Scientist: What kind of surface does the binder cover on this target, a pentatricopeptide repeat protein from the PACMAD clade of grasses?

The target sequence is: MGLMSDVRVRNSLIDLYAKTGSIQSSLKMFNEMLDRRNLVSWTSIISGFAMHGLSTEAVELFAEMRRTGIRPNRITFLSVLNACSHGGLVEHGLAFFKTMVYEYNMNPEVKHFGCIIDMLGRAGRLCEAEQIIGGLPMEVNVVVWRILLGCCSKYGEVEMGQRAIKKILYLERESGGDFAVLSNMLNELGRFSDAEQARKLVDQRKTVKIPGLALVGETR

The starting minibinder is: MSRKQVAKYLKAHAKFYQSQVKKGKSKKEEKDETYNTIKAVAALFLDEEEQKELLKEVKKILEEN

In silico complex, binder last:
Amino acid sequence: MGLMSDVRVRNSLIDLYAKTGSIQSSLKMFNEMLDRRNLVSWTSIISGFAMHGLSTEAVELFAEMRRTGIRPNRITFLSVLNACSHGGLVEHGLAFFKTMVYEYNMNPEVKHFGCIIDMLGRAGRLCEAEQIIGGLPMEVNVVVWRILLGCCSKYGEVEMGQRAIKKILYLERESGGDFAVLSNMLNELGRFSDAEQARKLVDQRKTVKIPGLALVGETR
Amino acid sequence: MSRKQVAKYLKAHAKFYQSQVKKGKSKKEEKDETYNTIKAVAALFLDEEEQKELLKEVKKILEEN
């Protein structure tokens, strides 16, 4: 009873110290827990290290967690994937995603796909990112396509960005903000005629009814 | 979705592409892009042995005609 309350308090302090900038205090609290570390303890310290850009260390903490026999959950995998994305550890992140699916039989969620796409995008592997999203057997959330669009904006990949916007419009009818992102990207590249075309698509959308999204039948 | 269902879906993708090529709705030049898309998804969900077996079948399907 008091021991479980102590664990919850210590886990909360791990998270608090990580968020307030004292990763060393977070780690000290984690280390002092010894055998009383649970899934929340491990996930909290891994997330804290990821937040502080200590990506290699987060990966090592995840490996240690597995050696203890404590089973990771989807949130744990999200934390280590985020660490890989921010640290540019692309091959580690891809391997962890496969471990989650193959070894632990977990179905990835939108956030896990988002991490993979963001990771590939940060590394400039945009074609691979688009191929993955487009080839998935399930319909992904529009958020994943928006992550790709953001990467396209950063790297100036206009044609890929246009394809991403078509998918976003198919999945969601009121995405005027996504055209603004594309228009801004084109203006920054000096492609003002193309930026004007993007703005016209926003105007057309306001006056045109879009058929039901399931009708287009892309990934079914 | 199980790994077996993913593999089945990816084979169906290859067959669908070939169907679209025969109908004149897709270009033969997109074969490599289709293969690379299937390979990228397989690498996320399947182990190395499952990937090798799947991609061998996919190559067969894509080289048909």
């Amino acid at each position: 009873m008091g021991l479980m309350s102590d664990v919850r308090v210590r886990n909360s302090l791990i998270d608090l110290y990580a968020k307030t900038g004292s990763i060393q205090s977070s780690l000290k609290m984690f280390n002092e827990m010894l055998d009383r570390r649970n899934l929340v303890s491990w996930t909290s310290i891994i997330s804290g290290f990821a937040m502080h850009g200590l990506s290699t260390e987060a990966v090592e903490l995840f490996a240690e967690m597995r050696r203890t026999g404590i089973r990771p959950n989807r949130i744990t995998f999200l934390s280590v994937l985020n660490a890989c994305s921010h640290g540019g550890l692309v091959e580690h992140g891809l391997a962890f995603f496969k471990t989650m699916v193959y070894e632990y039989n977990m179905n990835p969620e939108v956030k896990h796909f988002g991490c993979i796409i963001d990771m590939l995008g940060r590394a400039g592997r945009l074609c691979e990112a688009e191929q993955i999203i487009g080839g998935l057997p399930m319909e992904v959330n529009v958020v994943v396509w928006r992550i790709l669009l953001g990467c396209c904006s950063k790297y100036g990949e206009v044609e890929m960005g246009q394809r991403a916007i078509k998918k976003i419009l198919y999945l969601e009818r009121e995405s005027g903000g996504d055209f603004a992102v594309l228009s801004n990207m084109l203006n920054e590249l000096g492609r003002f005629s193309d930026a004007e075309q993007a703005r016209k698509l926003v105007d057309q959308r306001k006056t045109v009814k879009i058929p039901g999204l399931a009708l287009v039948g892309e990934t079914r | 979705m199980s790994r077996k269902q993913v593999a089945k879906y990816l084979k169906a993708h290859a067959k669908f592409y070939q169907s679209q090529v025969k109908k004149g709705k897709s270009k033969k030049e997109e074969k490599d892009e289709t293969y690379n898309t299937i390979k990228a998804v397989a690498a996320l969900f399947l182990d190395e042995e499952e990937q090798k077996e799947l991609l061998k079948e996919v190559k067969k399907i894509l080289e048909e005609n």

Colleague: It is a patch of helices and adjoining loops, with both hydrophobic and polar side chains. The structures and binding changes here all come from a model that scores predicted interfaces, and none is measured. Each mutant is compared with the parent, the best design so far.

Scientist: Take Y to M at position 9, in the binder's first helix. What does Y9 touch?

Colleague: That is unclear, because the model cannot place the starting binder reliably. The mutation is expected to hurt. The mutant's placement is also uncertain, so contacts offer no explanation.

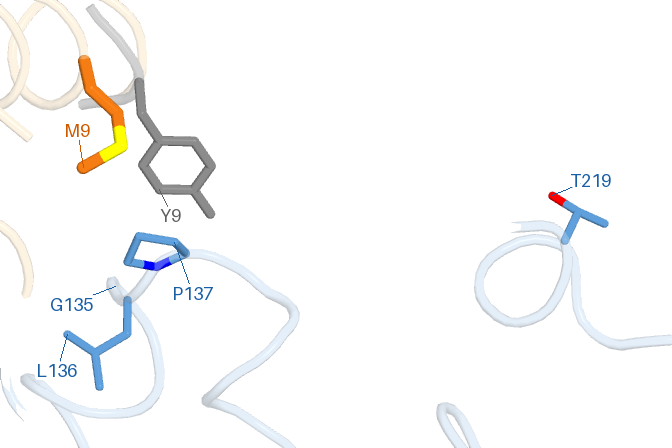
Y to M at position 9, with the old side chain in gray, the new one in orange, and target G135, L136, P137 and T219 in blue. The close-ups each come from a single predicted structure, whose polar contacts are dashed; a bond that most other predictions lack is treated as absent in the text.

Scientist: And R to F at position 3, in the same helix?

Colleague: R3 has no known partner yet. This mutant is predicted to bind more weakly. It trades a positive charge for an aromatic ring, but with no settled position the cause stays open.

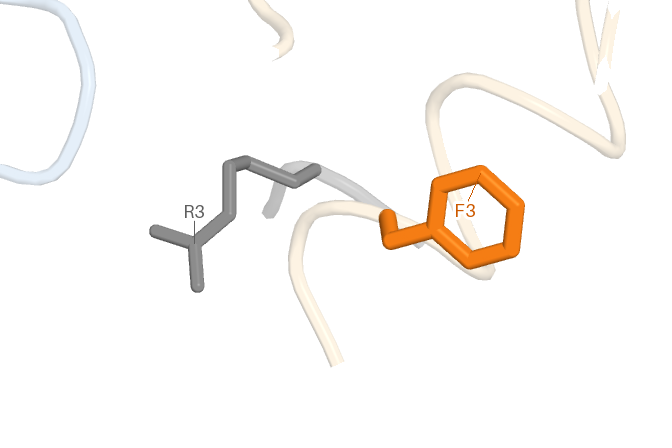
R to F at position 3, overlaid, with no target residue near enough to draw.

Scientist: What about M to Q at position 1, R to L at position 3 and A to E at position 43 together?

Colleague: These lie at the binder's tip and in its first and second helices, all without assignable contacts. The set is expected to hurt. Docking remains uncertain, and no single mutation can be blamed.

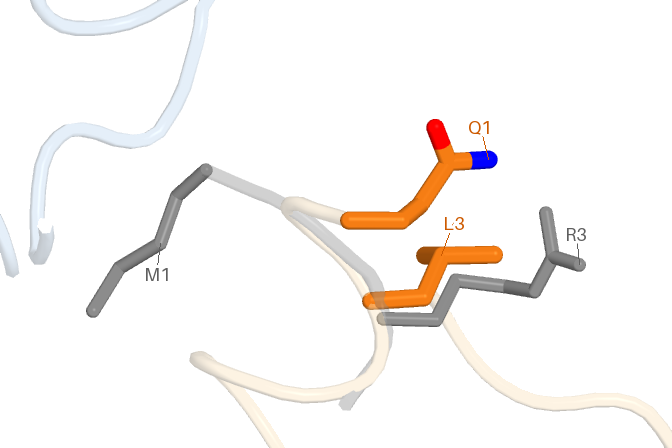
R to L at position 3 and M to Q at position 1, overlaid, with no target residue near enough to draw.

Scientist: How does L to F at position 46 fare?

Colleague: L46 is in the loop after the second helix, again without a known partner. The mutation is expected to help, and this mutant becomes the parent. The binder now has a defined position, with a backbone hydrogen bond between F46 and target K98. The ring itself makes no clear contact, so it may act by steadying the loop.

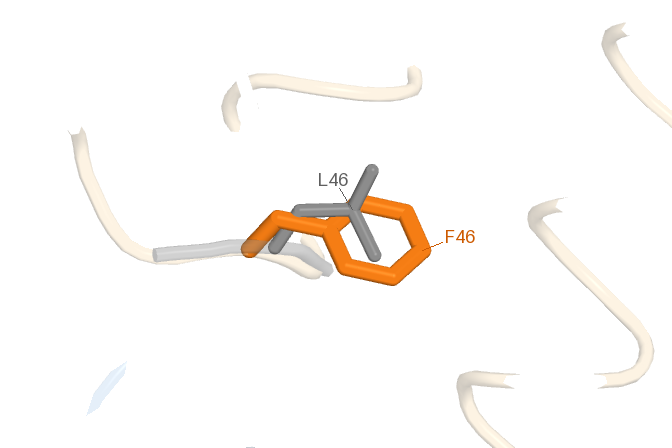
L to F at position 46, with no target residue near enough to draw.

Scientist: Suppose we take A to L at position 43.

Colleague: In the parent, A43 also has a backbone hydrogen bond with target K98. The mutant is predicted to bind more weakly, and its placement becomes unreliable. A larger side chain may disturb the close approach that this bond needs.

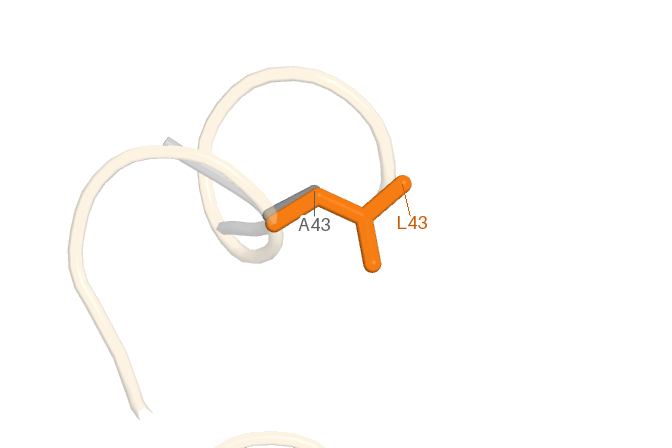
A to L at position 43, overlaid on the parent's pose, with no target residue near enough to draw.

Scientist: What about T to N at position 37, in the second helix?

Colleague: T37 only grazes target Q131 and G135. This mutant is predicted to bind much more tightly and becomes the parent. N37 rests against Q131 and G134, while binder A40 gains contact with target I132, and binder F45 with target F97. A short amide plausibly suits the polar glutamine and the exposed backbone at glycine, letting the whole helix settle.

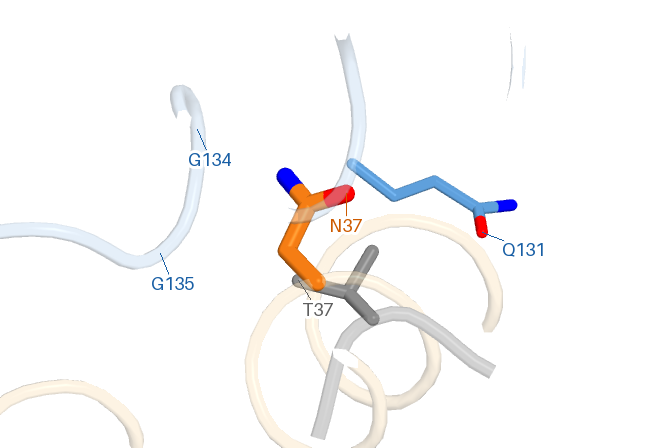
T to N at position 37, beside target Q131, G134 and G135.

Scientist: And reversing a charge, with E to R at position 50?

Colleague: E50, in the third helix, brushes target Y102. The reversal is expected to hurt. R50 has no lasting contact with the target, though losing such a light touch hardly explains the result.

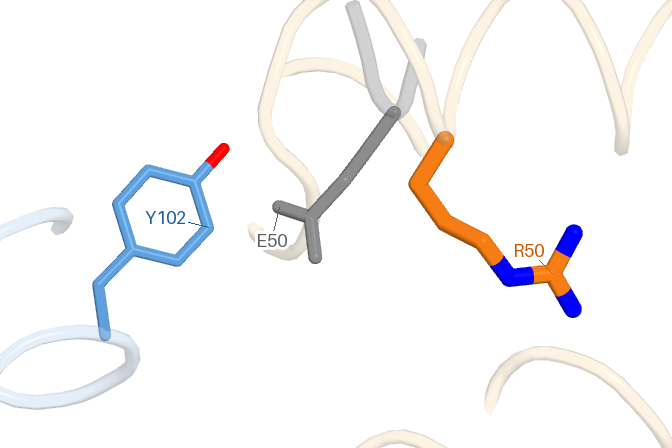
E to R at position 50, near target Y102.

Scientist: Consider R to Q at position 3, L to A at position 44 and F to W at position 45.

Colleague: R3 lies against target V101 and Y102. In the second helix, L44 contacts F97 and I132, and F45 sits among F97, V101, P108 and F113. Binding is predicted to be much weaker. The binder docks somewhere else, with A44 on target T20, W45 on target L16 and Q3 free. Reshaping two neighboring hydrophobic residues probably spoils the original fit, though the effects are entangled.

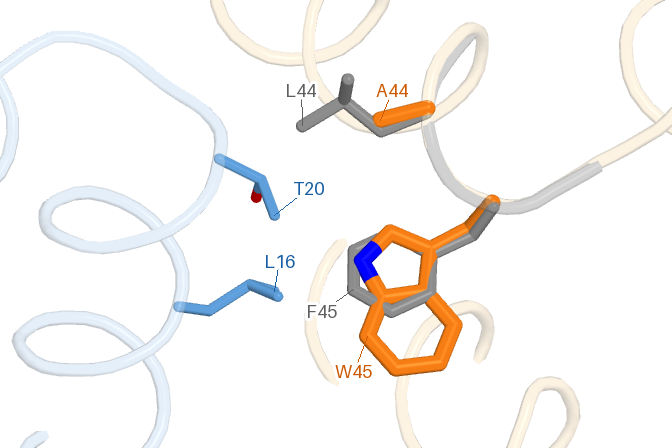
F to W at position 45 and L to A at position 44, overlaid, with target L16 and T20.

Scientist: What happens with F to W at position 16, N to F at position 36 and L to E at position 44?

Colleague: F16, in the first helix, touches target L213, N36 skims Q131, and L44 lies on F97 and I132. Together the mutations are expected to hurt badly, and the model no longer settles on a position. A negative charge among hydrophobic residues is a likely cause, but the other mutations may contribute.

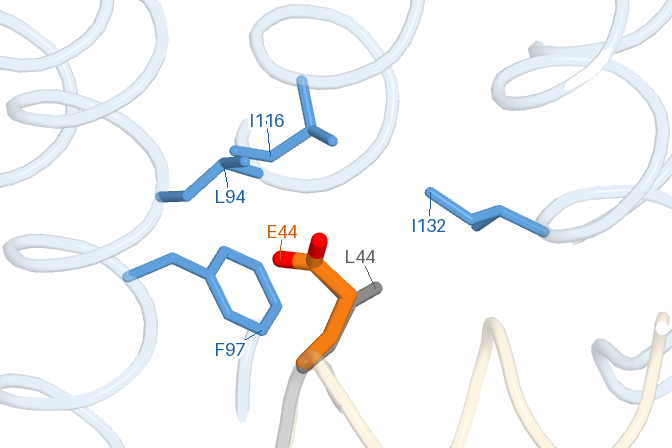
L to E at position 44, overlaid on the parent's pose, with target L94, F97, I116 and I132.

Scientist: How about N to L at position 37, V to S at position 41 and L to T at position 44?

Colleague: All three face the target: N37 meets Q131 and G134, V41 meets I132, G135 and L136, and L44 meets F97 and I132. The mutant is predicted to bind far more weakly, with no dependable placement. It puts a hydrophobic residue at a polar spot and small polar ones at hydrophobic spots, and any of these mismatches could matter.

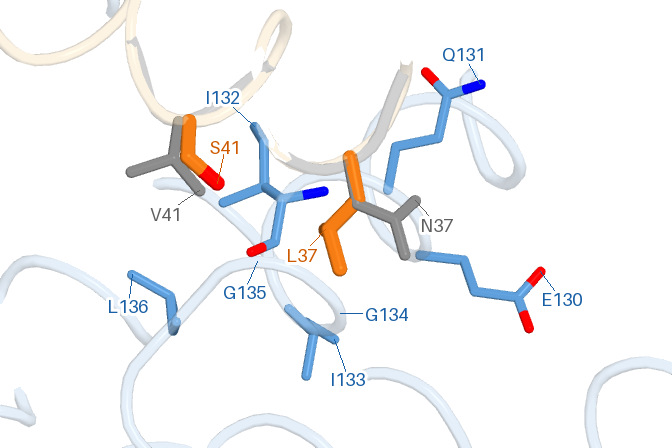
V to S at position 41 and N to L at position 37, overlaid on the parent's pose, with target E130 through L136.

Scientist: And L to R at position 44 alone?

Colleague: This replaces the leucine on target F97 and I132. It is expected to hurt severely, and the docking becomes uncertain. Burying a charge there is probably costly. Together with the mutants carrying A, E and T, it suggests this spot needs a sizable hydrophobic side chain.

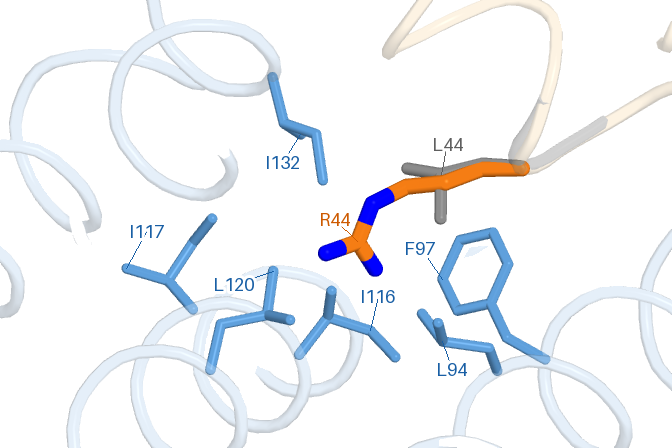
L to R at position 44, overlaid on the parent's pose, with target L94, F97, I116, I117, L120 and I132.

Scientist: What does F to W at position 45 do by itself?

Colleague: F45 nestles among target F97, V101, P108 and F113. Much weaker binding is predicted. W45 keeps V101, P108 and F113 but loses F97, the binder shifts, and its R3 leaves V101. The double ring seems too bulky for this space.

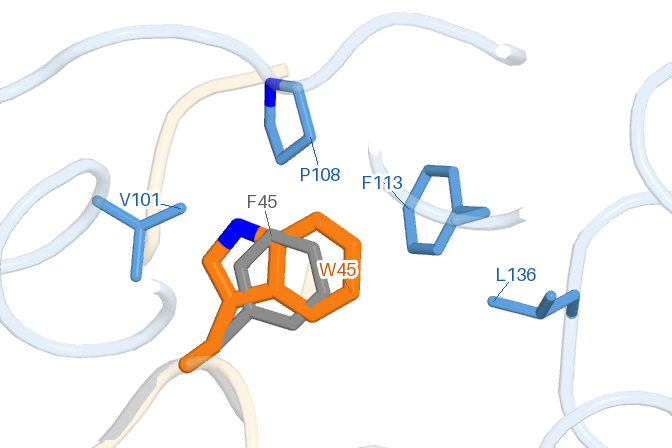
F to W at position 45, overlaid, with target V101, P108, F113 and L136.

Scientist: What about L to Y at position 10, in the first helix?

Colleague: L10 makes only glancing contact with target G135. The mutation is expected to hurt. Y10 hydrogen bonds to the G135 backbone and leans on G135 and P137, and L44 gains F113. However, binder Y9 loses its packing and hydrogen bond with target L136, and F45 loses F97. The new contacts apparently cost more than they bring.

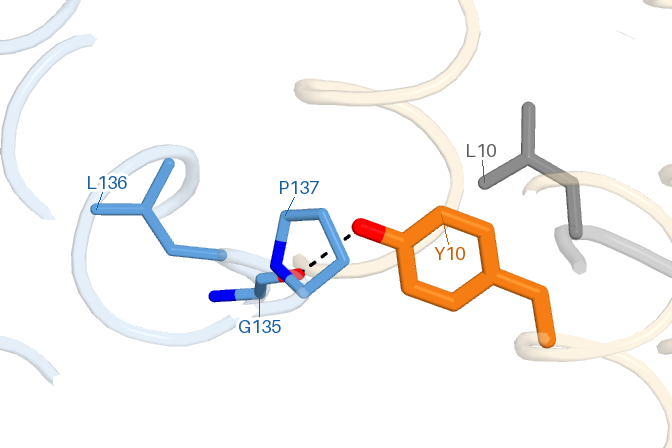
L to Y at position 10, beside target G135, L136 and P137.

Scientist: Take N to Q at position 37, A to V at position 43 and F to L at position 46.

Colleague: N37 rests on target Q131 and G134, while A43 and F46 have backbone hydrogen bonds with K98. This mutant is predicted to bind more weakly. Q37 keeps the same partners, but V43 only brushes K98 and L46 loses touch. The binder shifts, bringing its D47 onto target Y102. Losing the K98 bonds may be responsible, though no mutation is isolated.

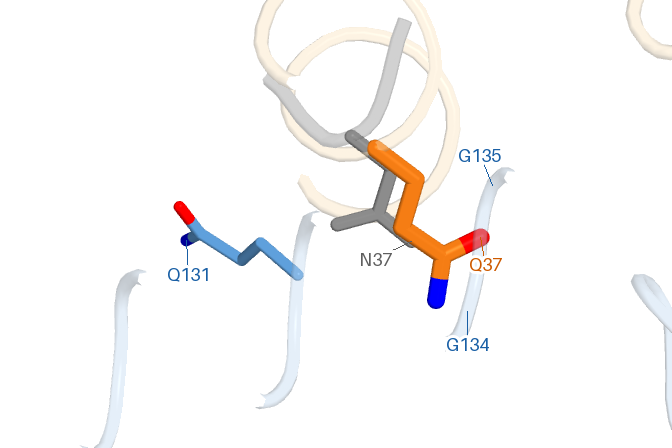
N to Q at position 37, with target Q131, G134 and G135.

Scientist: How do S to I at position 2, H to K at position 13 and F to Y at position 45 fare?

Colleague: In the first helix, S2 has a backbone hydrogen bond with target N107, and H13 grazes G134 and G135. F45 contacts F97, V101, P108 and F113. The mutant is predicted to bind more tightly, so it is the new parent.

I2 spreads across V101, N105, M106 and N107, and K13 rests on G135 and hydrogen bonds to the G134 backbone. Y45 keeps F97, V101 and F113. Binder Y9 now bonds to the G135 backbone and L44 trades I132 for F113, while M1 loses P137 and V41 loses L136. Better anchoring of the first helix on the target's loops may explain the gain, but the credit belongs to the set.

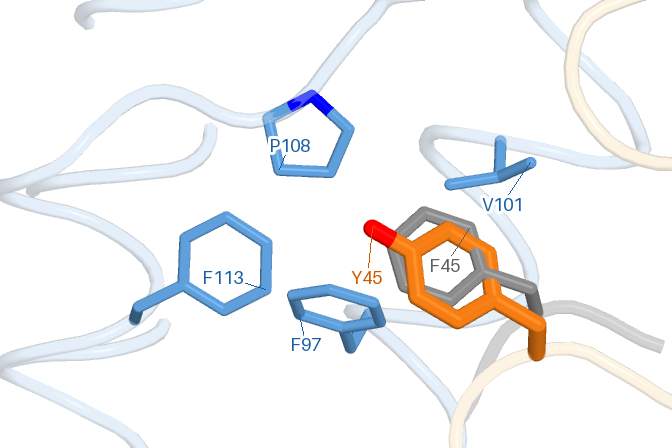
F to Y at position 45, among target F97, V101, P108 and F113.

Scientist: And N to Q at position 36, Y to V at position 45 and F to Y at position 46?

Colleague: N36 lightly touches target Q131, Y45 lies on F97, V101 and F113, and F46 now just skims K98. The combination is expected to hurt greatly. Q36 changes little, and V45 merely brushes K98, V101 and Y102. Y46 gains a backbone hydrogen bond with K98, I2 gains one with N105, and L44 regains I132. These probably cannot make up for the missing ring at position 45.

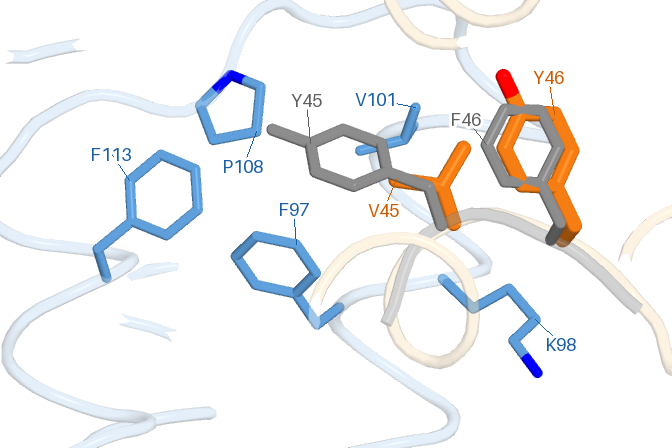
Y to V at position 45 and F to Y at position 46, with target F97, K98, V101, P108 and F113.

Scientist: What does Y to M at position 9 do in this parent?

Colleague: Here Y9 hydrogen bonds to the target's G135 backbone and rests on P137. Predicted binding is essentially unchanged, and the parent stays. M9 keeps P137 without the bond, L10 gains P137, V41 regains L136, and L44 loses F113. These shifts may cancel out. The same mutation is expected to hurt the starting design, so context matters.

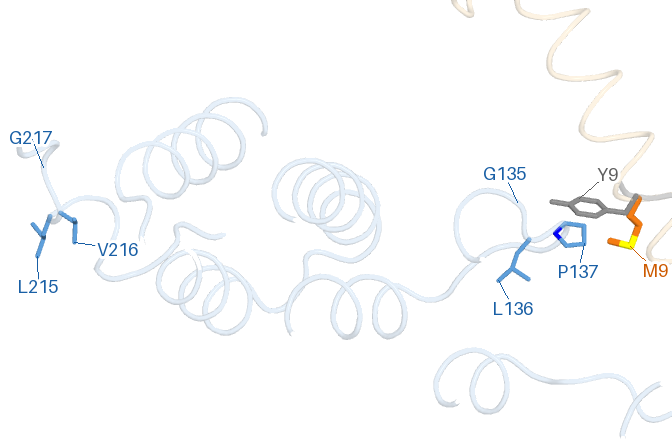
Y to M at position 9, with target G135, L136, P137, L215, V216 and G217.

Scientist: What about I to Y at position 2, N to F at position 36 and V to I at position 41?

Colleague: I2 covers target V101 and N105 through N107, N36 grazes Q131, and V41 contacts I132 and G135. The prediction is weaker binding. Y2 adds P108 and hydrogen bonds to the V101 and M106 backbones, F36 settles on Q131, and I41 adds L136 and P137. V6 and L44 also gain contacts, but Y45 trades F97 and V101 for P108. The added bulk may pry that ring from its seat.

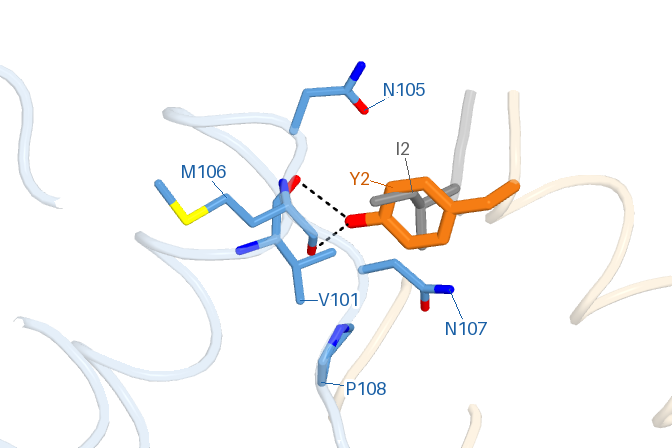
I to Y at position 2, with target V101 and N105 through P108.

Scientist: Which design comes out best overall?

Colleague: The current parent, carrying I2, K13, N37, Y45 and F46. It is predicted to bind much more tightly than the start, with a confidently modelled interface.

Its sequence is: MIRKQVAKYLKAKAKFYQSQVKKGKSKKEEKDETYNNIKAVAALYFDEEEQKELLKEVKKILEEN

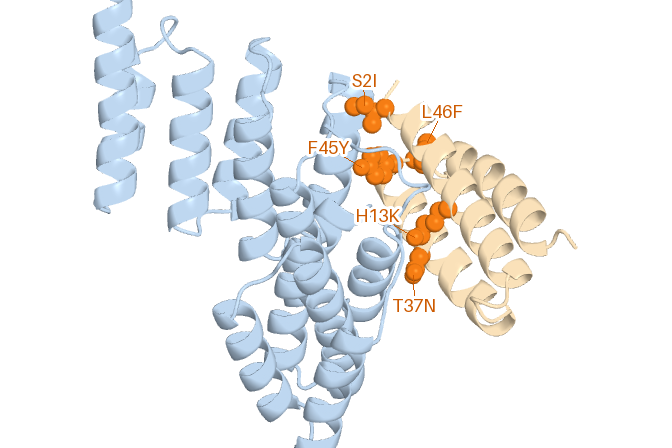
The whole final complex, with the target in pale blue, the binder in pale orange and the side chains that differ from the start as orange spheres.

Scientist: So what does this target want from a binder?

Colleague: The predictions favor a second helix that fits the hydrophobic patch around target F97, V101, F113 and I132. That means leucine at binder position 44 and a single aromatic ring, F or Y, at 45, with A40 and V41 against I132. They favor asparagine at 37 beside Q131 and G134, a small alanine at 43 near K98, and phenylalanine in the loop at 46.

On the first helix, I2 and K13 are favored as part of a set, R3 rests on Y102, and position 9 accepts Y or M against P137. The predictions argue against charged or small residues at 44, tryptophan or probably a small side chain at 45, and added bulk that wins new contacts while pulling residue 45 away from target F97.